Designing a minibinder against a probable zinc-binding protein

Our target was a probable zinc-binding domain-containing protein from Gammaproteobacteria, possibly just one domain of it.

Target sequence: MPKRKTIDRPYVKHPRYGDKPVPSGEKISSEDLKRAHWRYNGLKIFPETAIRADVTKQNYAIYPREVYVDIEEHCRNCGRPFIFFAREQKYWFEVLGFWVDAHCTKCVECRKKEHEIKWMQMRYQALVALEKRSITESKELKAIAMELYQLGYIRDARKFSSNLK

Starting binder, 77 residues: MTEKERAQVLEVKNLAYHLAFRALKGDDPSKEEIEEAKRKTISALKTVESEEAKRLLAKYYTVLERLEEFLEEWARE

Modelled complex:
């Protein structure tokens, strides 16, 4: 039987990385963490979570980010506390190729909502760019344009009215 | 780069990052979905002529390869 049935979780749960700092098992010296920490100055970090980066996969102008470490943050959108996980930083900078200056200001739940909006915006642009649209594509364009208008990302309702013509 | 090349590059970019974002939120794309995106990227590489378009498409192909590698490593954990 599990010892605990009710969980009160102060951090927004990340579906991939969890809801709390977990020691990495990597041995990162205080000096290496201190060097990497100039990027983390003034942030609450969990040193035991530190992992070494593969800087050969990073995009940076002058200085790579040599170490990732869990950072406690508060979501700019919903205010809930969350962790910008070291393993998520590794994903951002080594898989997605984001510039290492990028920082996470919103929890994963708020980012999911933003991703849906961004995907709609990109789909909208792709549909508008078509020289000829099928009936299905025209209906999709109208629906996306209306949704973006209702969310405030399109300010001119005539844009989806002209798409009917 | 031509307007046609720009559209091809943007389509590949949007697809690659859509799959990568799904993985980030725990909605892992299948191996088949990643392979299809790779095929689309290779197809675009065969048709574009400008060096800028080729560099961008190679960048997005790298994202897809690293995404596949990431998901395979995750599965072994």
């Amino acid at each position: 039987m599990p010892k605990r049935k009710t969980i009160d979780r102060p951090y927004v749960k990340h579906p991939r990385y969890g809801d709390k700092p977990v020691p990495s098992g990597e041995k990162i010296s205080s000096e290496d963490l201190k060097r990497a920490h100039w990027r983390y100055n003034g942030l609450k970090i969990f040193p035991e979570t530190a992992i070494r980066a593969d800087v050969t996969k990073q995009n940076y102008a002058i200085y790579p980010r040599e170490v990732y470490v869990d950072i406690e943050e508060h979501c700019r959108n919903c205010g809930r506390p969350f962790i910008f996980f070291a393993r998520e930083q590794k994903y951002w900078f080594e898989v997605l190729g984001f510039w290492v200056d990028a920082h996470c200001t919103k929890c994963v739940e708020c980012r999911k909502k933003e991703h849906e909006i961004k995907w709609m915006q990109m789909r909208y642009q792709a549909l508008v760019a078509l020289e000829k649209r099928s009936i299905t594509e025209s209906k999709e364009l109208k629906a996306i344009a209306m949704e973006l208008y209702q969310l405030g990302y399109i300010r001119d309702a005539r844009k989806f009215s002209s798409n009917l013509k | 780069m031509t307007e046609k090349e720009r559209a091809q590059v943007l389509e590949v970019k949007n697809l690659a990052y859509h799959l990568a974002f799904r993985a980030l939120k725990g909605d892992d794309p299948s191996k088949e979905e990643i392979e299809e995106a790779k095929r689309k990227t290779i197809s675009a590489l065969k048709t574009v002529e400008s060096e800028e378009a080729k560099r961008l498409l190679a960048k997005y192909y790298t994202v897809l390869e690293r995404l596949e590698e990431f998901l395979e490593e995750w599965a072994r954990e």

The site combined helical target residues, among them Y91, L96, H115 and W119, with loop residues such as R16 and F98. The binder faced it with its first and third helices and nearby loops. All structures and effects on binding here were a model's informed guesses, and none was measured. Each design carried one swap, made on the best design so far, which I'll call the parent.

1. We began with D28E, in a binder loop, and the predicted verdict was strongly destabilizing for binding. D28 formed a salt bridge with target R16, and so did the longer glutamate. The contacts didn't explain the loss, though the bridge's geometry may have mattered.

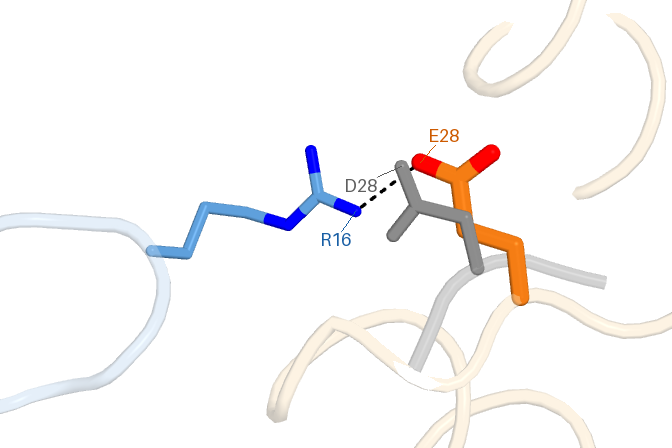
D28E beside target R16, with the old side chain in gray, the new one in orange and target residues in blue. Here and below, any dashes link polar atoms that lie close in one sampled model; only those that persist from model to model count as bonds in the text.

2. Relative to the parent, F21S in helix 1 made a poorer predicted binder. The phenylalanine had rested against target H115. With serine the binder took a different pose, in which this residue only grazed target A102, so the ring probably helped seat the helix.

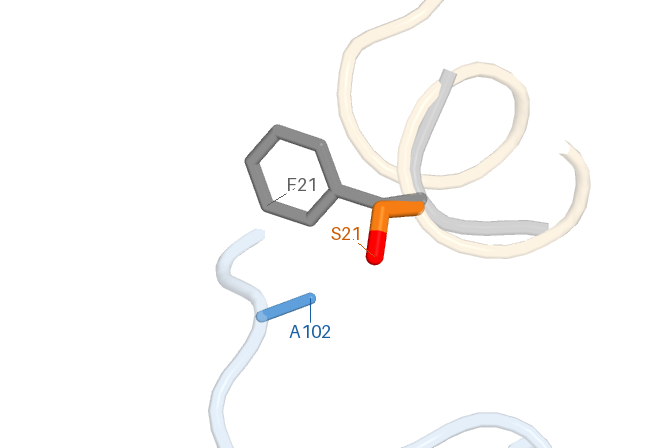
F21S near target A102, with the old binder laid onto the new pose.

3. According to the prediction, the F70W variant, altered in helix 3, bound about as well as the parent. Tryptophan kept phenylalanine's packing against target R16 and Y91 and also reached V95. The extra contact apparently bought nothing.

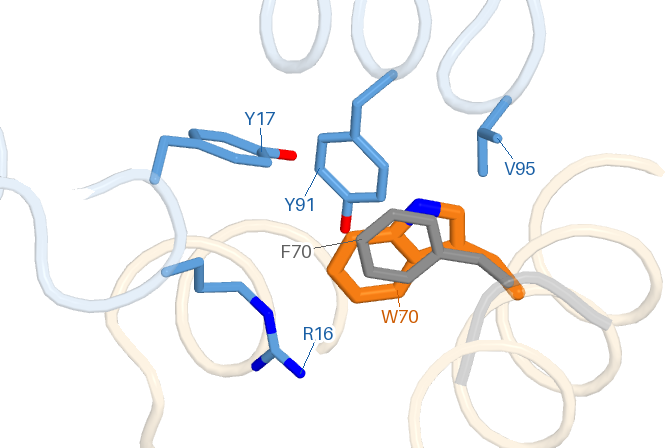
F70W with target R16, Y17, Y91 and V95.

4. Next came F70S, and the computed verdict was stabilizing for binding. Serine gave up target R16 but still touched Y91, while binder W74 gained Y91 and binder L24 gained target Y17. Removing the ring may have let these neighbours settle against the target. This design became the parent.

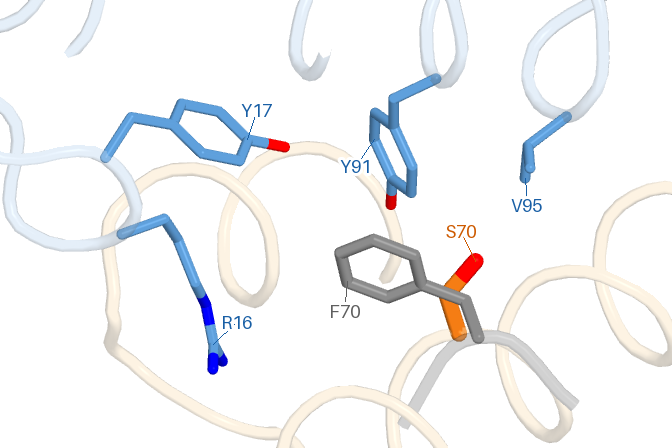
F70S with target R16, Y17, Y91 and V95.

5. Compared with that parent, L15I in helix 1 gave a roughly equivalent predicted binder. Both side chains merely brushed target W119, so their shape probably mattered little at this edge of the interface. We kept leucine.

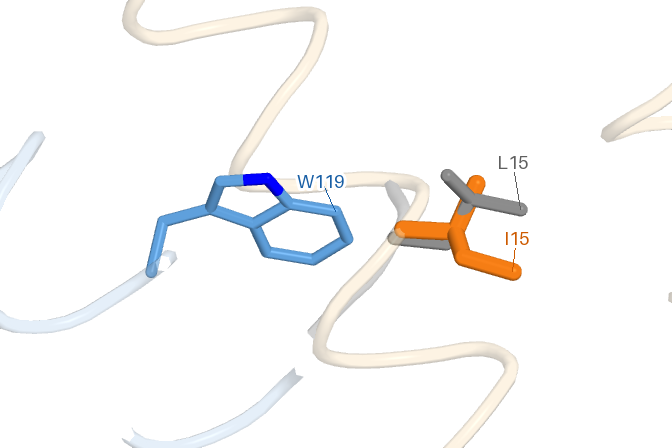
L15I beside target W119.

6. The model had H18F, also in helix 1, binding worse than the parent. Both rings lay against target W119, so the contacts offered no clear reason. Histidine's polarity may have suited the spot, since it had hydrogen-bonded to target H115 in the starting design, although that bond was absent in the parent.

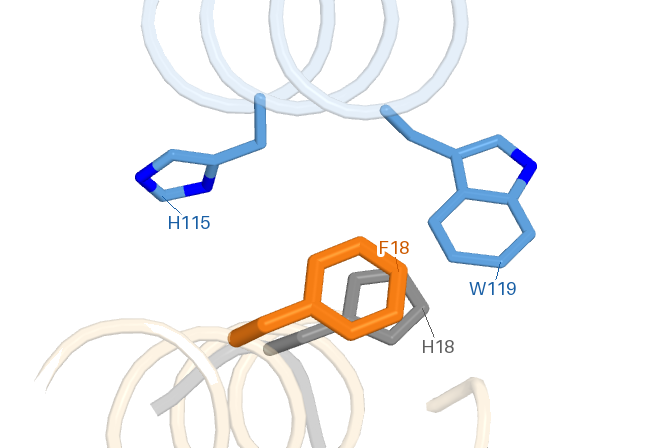
H18F with target H115 and W119.

7. For S70D, the predicted verdict was strongly destabilizing. Aspartate kept serine's contact with target Y91 and added a hydrogen bond to it. However, the backbone of binder A20 lost its own bond to Y91, and binder L24 came off target E88. I suspect that a charge this close to Y91 disturbed the surrounding fit.

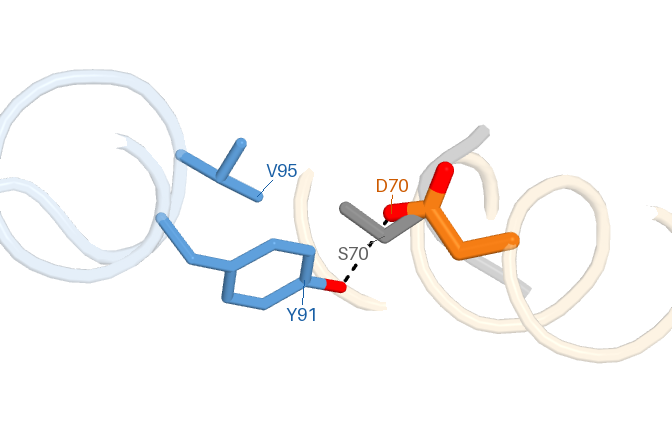
S70D with target Y91 and V95.

8. Against the parent, W74I in helix 3 made a much poorer predicted binder. Tryptophan had spanned target R16 and Y91, whereas isoleucine reached only R16. Binder S70 also lost Y91, which binder L67 picked up. The broad indole ring seemed necessary to cover both target residues.

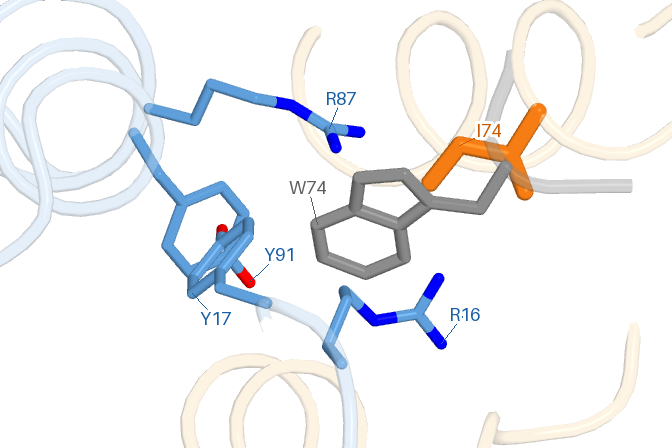
W74I with target R16, Y17, R87 and Y91.

9. According to the prediction, L67I in helix 3 bound far worse than the parent. Either residue made only glancing contact with target Y91 and V95, which left the drop unexplained. Isoleucine branches close to the backbone and may have sat awkwardly in the helix.

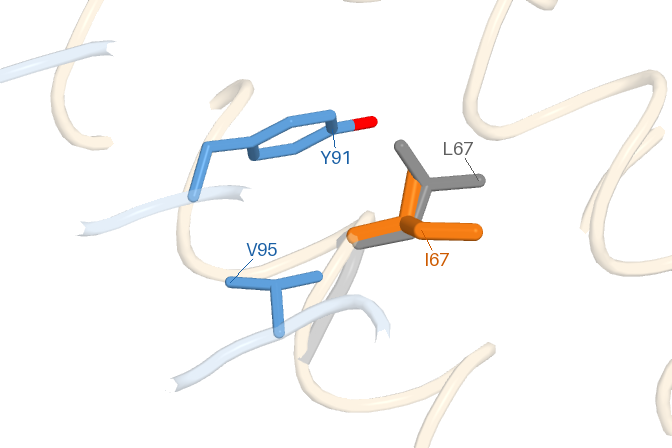
L67I with target Y91 and V95.

10. Then came Y17R, in the binder's first helix, with a computed verdict of strongly destabilizing. Tyrosine had packed against target L96 and hydrogen-bonded to its backbone. Arginine did neither and lay against target F98, while binder F21 moved from target L96 and F98 toward R111 and K112. A flexible, charged chain was probably a poor match for this hydrophobic patch.

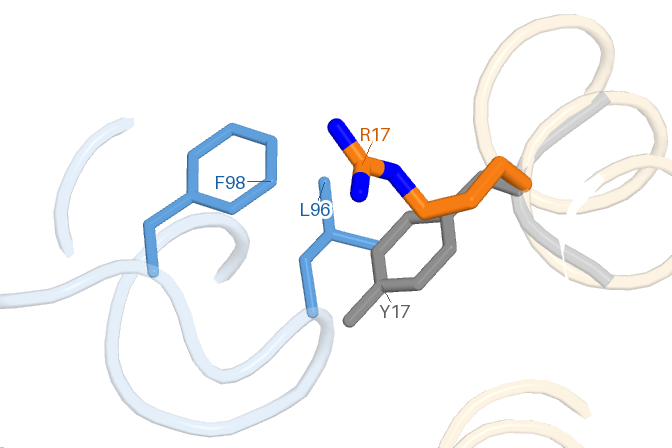
Binder swap Y17R with target L96 and F98.

11. Relative to the parent, A23P in helix 1 left predicted binding about the same. This position hydrogen-bonded to target R16 through its backbone, and the bond survived, presumably because proline retains the carbonyl oxygen. We stayed with alanine.

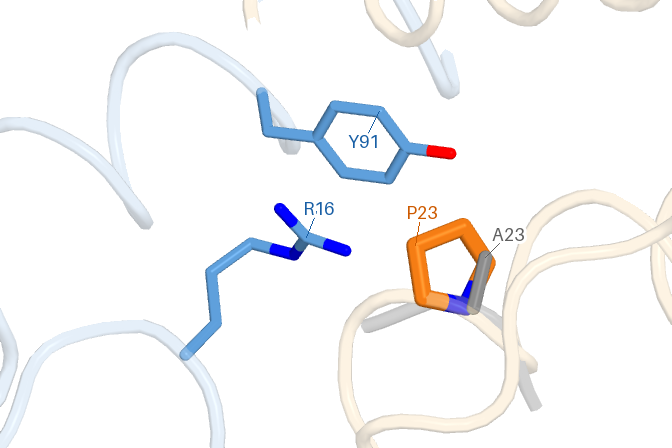
A23P with target R16 and Y91.

12. In the model, the S70L variant bound far worse than the parent. Leucine touched target Y91 as serine had, but binder W74 lost Y91, binder F21 lost target L96, and the salt bridge from binder E77 to target R87 broke. The larger side chain may have crowded out its neighbours, though size alone couldn't explain why aromatic rings had been better tolerated here.

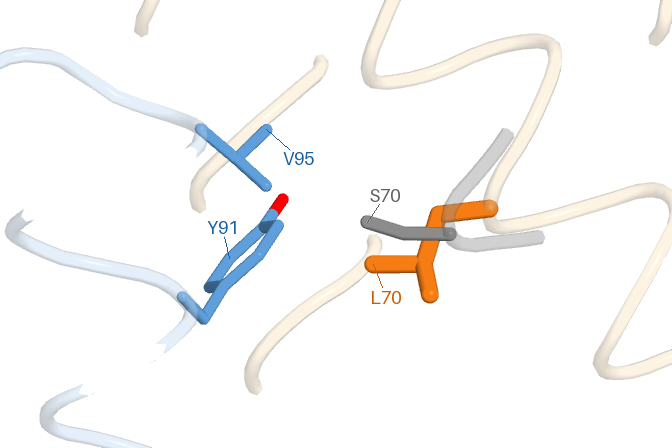
S70L with target Y91 and V95.

13. For Y17W on the binder, the predicted verdict was strongly destabilizing. Tryptophan packed against target L96 and F98 but lacked tyrosine's hydrogen bond to the L96 backbone, and binder F21 lost both of those target residues. Arginine had caused the same losses, which suggested that tyrosine both supplied a well-placed hydroxyl and left room for F21.

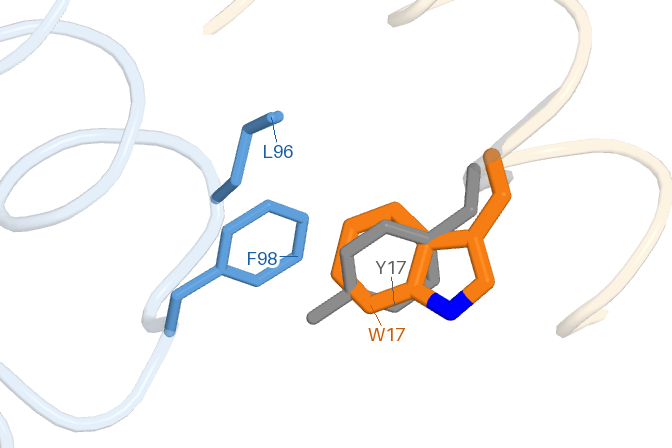
Binder swap Y17W with target L96 and F98.

14. Compared with the parent, R66V in helix 3 made a poorer predicted binder. Arginine had lain along target K57 and V95 and hydrogen-bonded to the backbone of E94. Valine kept only V95, and binder A20 and S70 both lost hold of target Y91. A short, nonpolar side chain apparently couldn't replace arginine's reach and hydrogen bonding.

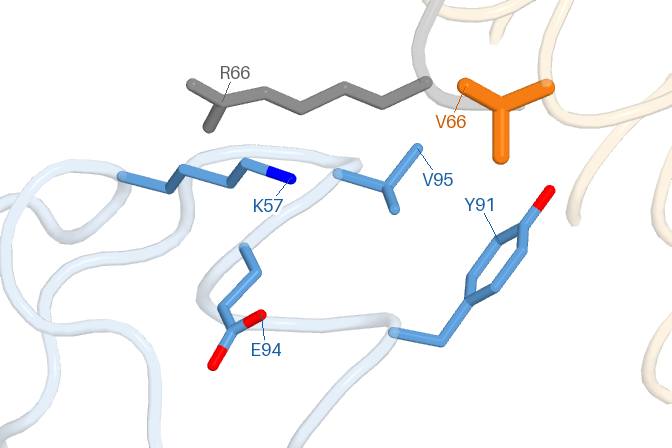
R66V with target K57, Y91, E94 and V95.

15. According to the prediction, S70H bound worse than the parent. Histidine added target V95 to serine's contact with Y91, and binder K25 gained a salt bridge to target E116, but binder F21 lost target L96 and F98. Once again, a residue larger than serine here seemed to disturb packing elsewhere.

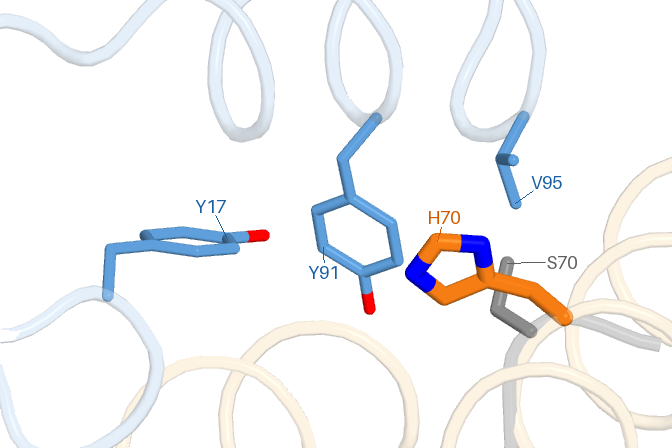
S70H with target Y17, Y91 and V95.

16. With L67A, the computed verdict was stabilizing for binding. Like leucine, alanine only skimmed target Y91 and V95. The one new feature, binder R66 lying close to the like-charged target K57, hardly explained a gain. Given the isoleucine result, a small, helix-friendly residue may simply have fitted more easily. This design became the parent, carrying F70S with it.

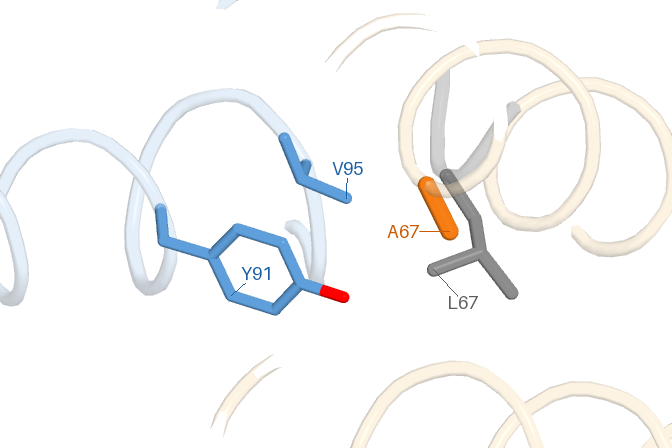
L67A with target Y91 and V95.

17. Relative to this parent, R66N made a much poorer predicted binder. Asparagine removed the like-charge pairing with target K57, but also the packing against it and the hydrogen bond to the E94 backbone, keeping only V95. Binder H18 gained contact with target H115. As with valine, the side chain was probably too short to do arginine's job.

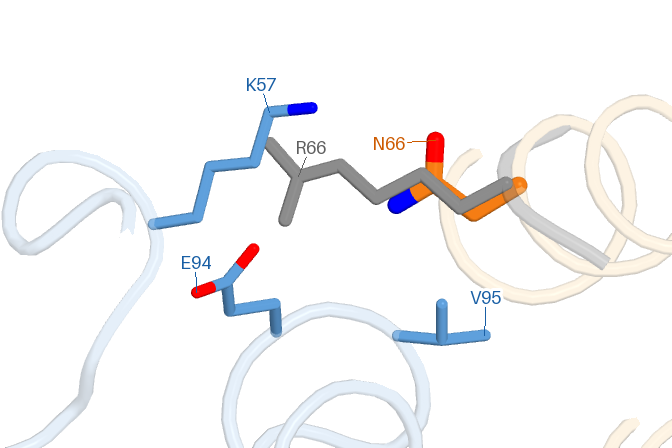
R66N with target K57, E94 and V95.

The best design overall was therefore F70S/L67A. Its predicted binding was far better than that of the starting design, and its interface was modelled with confidence.

Final sequence: MTEKERAQVLEVKNLAYHLAFRALKGDDPSKEEIEEAKRKTISALKTVESEEAKRLLAKYYTVLERAEESLEEWARE

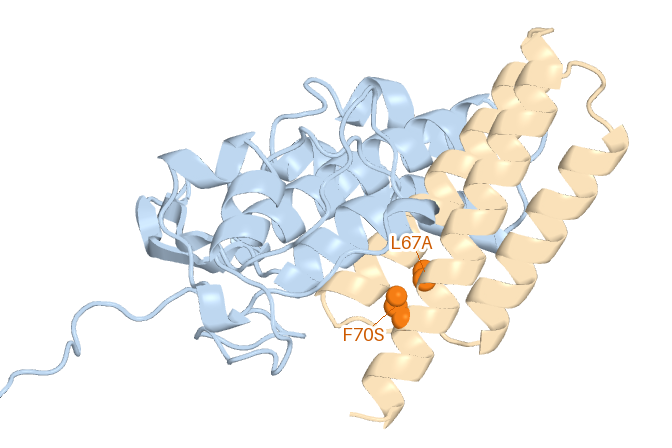
The whole final complex, with the target in pale blue, the binder in pale orange and the side chains changed by F70S/L67A as orange spheres.

So what did this target want from a binder? In helix 1, the predictions favored tyrosine at 17, bonded to the backbone of target L96, and phenylalanine at 21, lying against target L96, F98 and H115. They preferred histidine to phenylalanine at 18, beside target W119. Binder positions 15 and 23 tolerated the swaps we tried.

Around target R16 and Y91, the predictions favored a short acidic residue, aspartate, at binder position 28 and a broad tryptophan ring at 74. Binder A20, L24 and E77 also contacted this region, but were never varied. In helix 3, the preference was for a long, hydrogen-bonding arginine at 66, reaching the backbone of target E94, and for small, uncharged residues nearby: alanine at 67 and serine at 70.

The predictions argued against bulk or negative charge at binder position 70, isoleucine at 67, shorter side chains at 21, 66 or 74, glutamate at 28, and arginine or tryptophan at 17. Above all, they favored side chains that left their neighbours' contacts intact, since a new contact at one position often came with losses at others.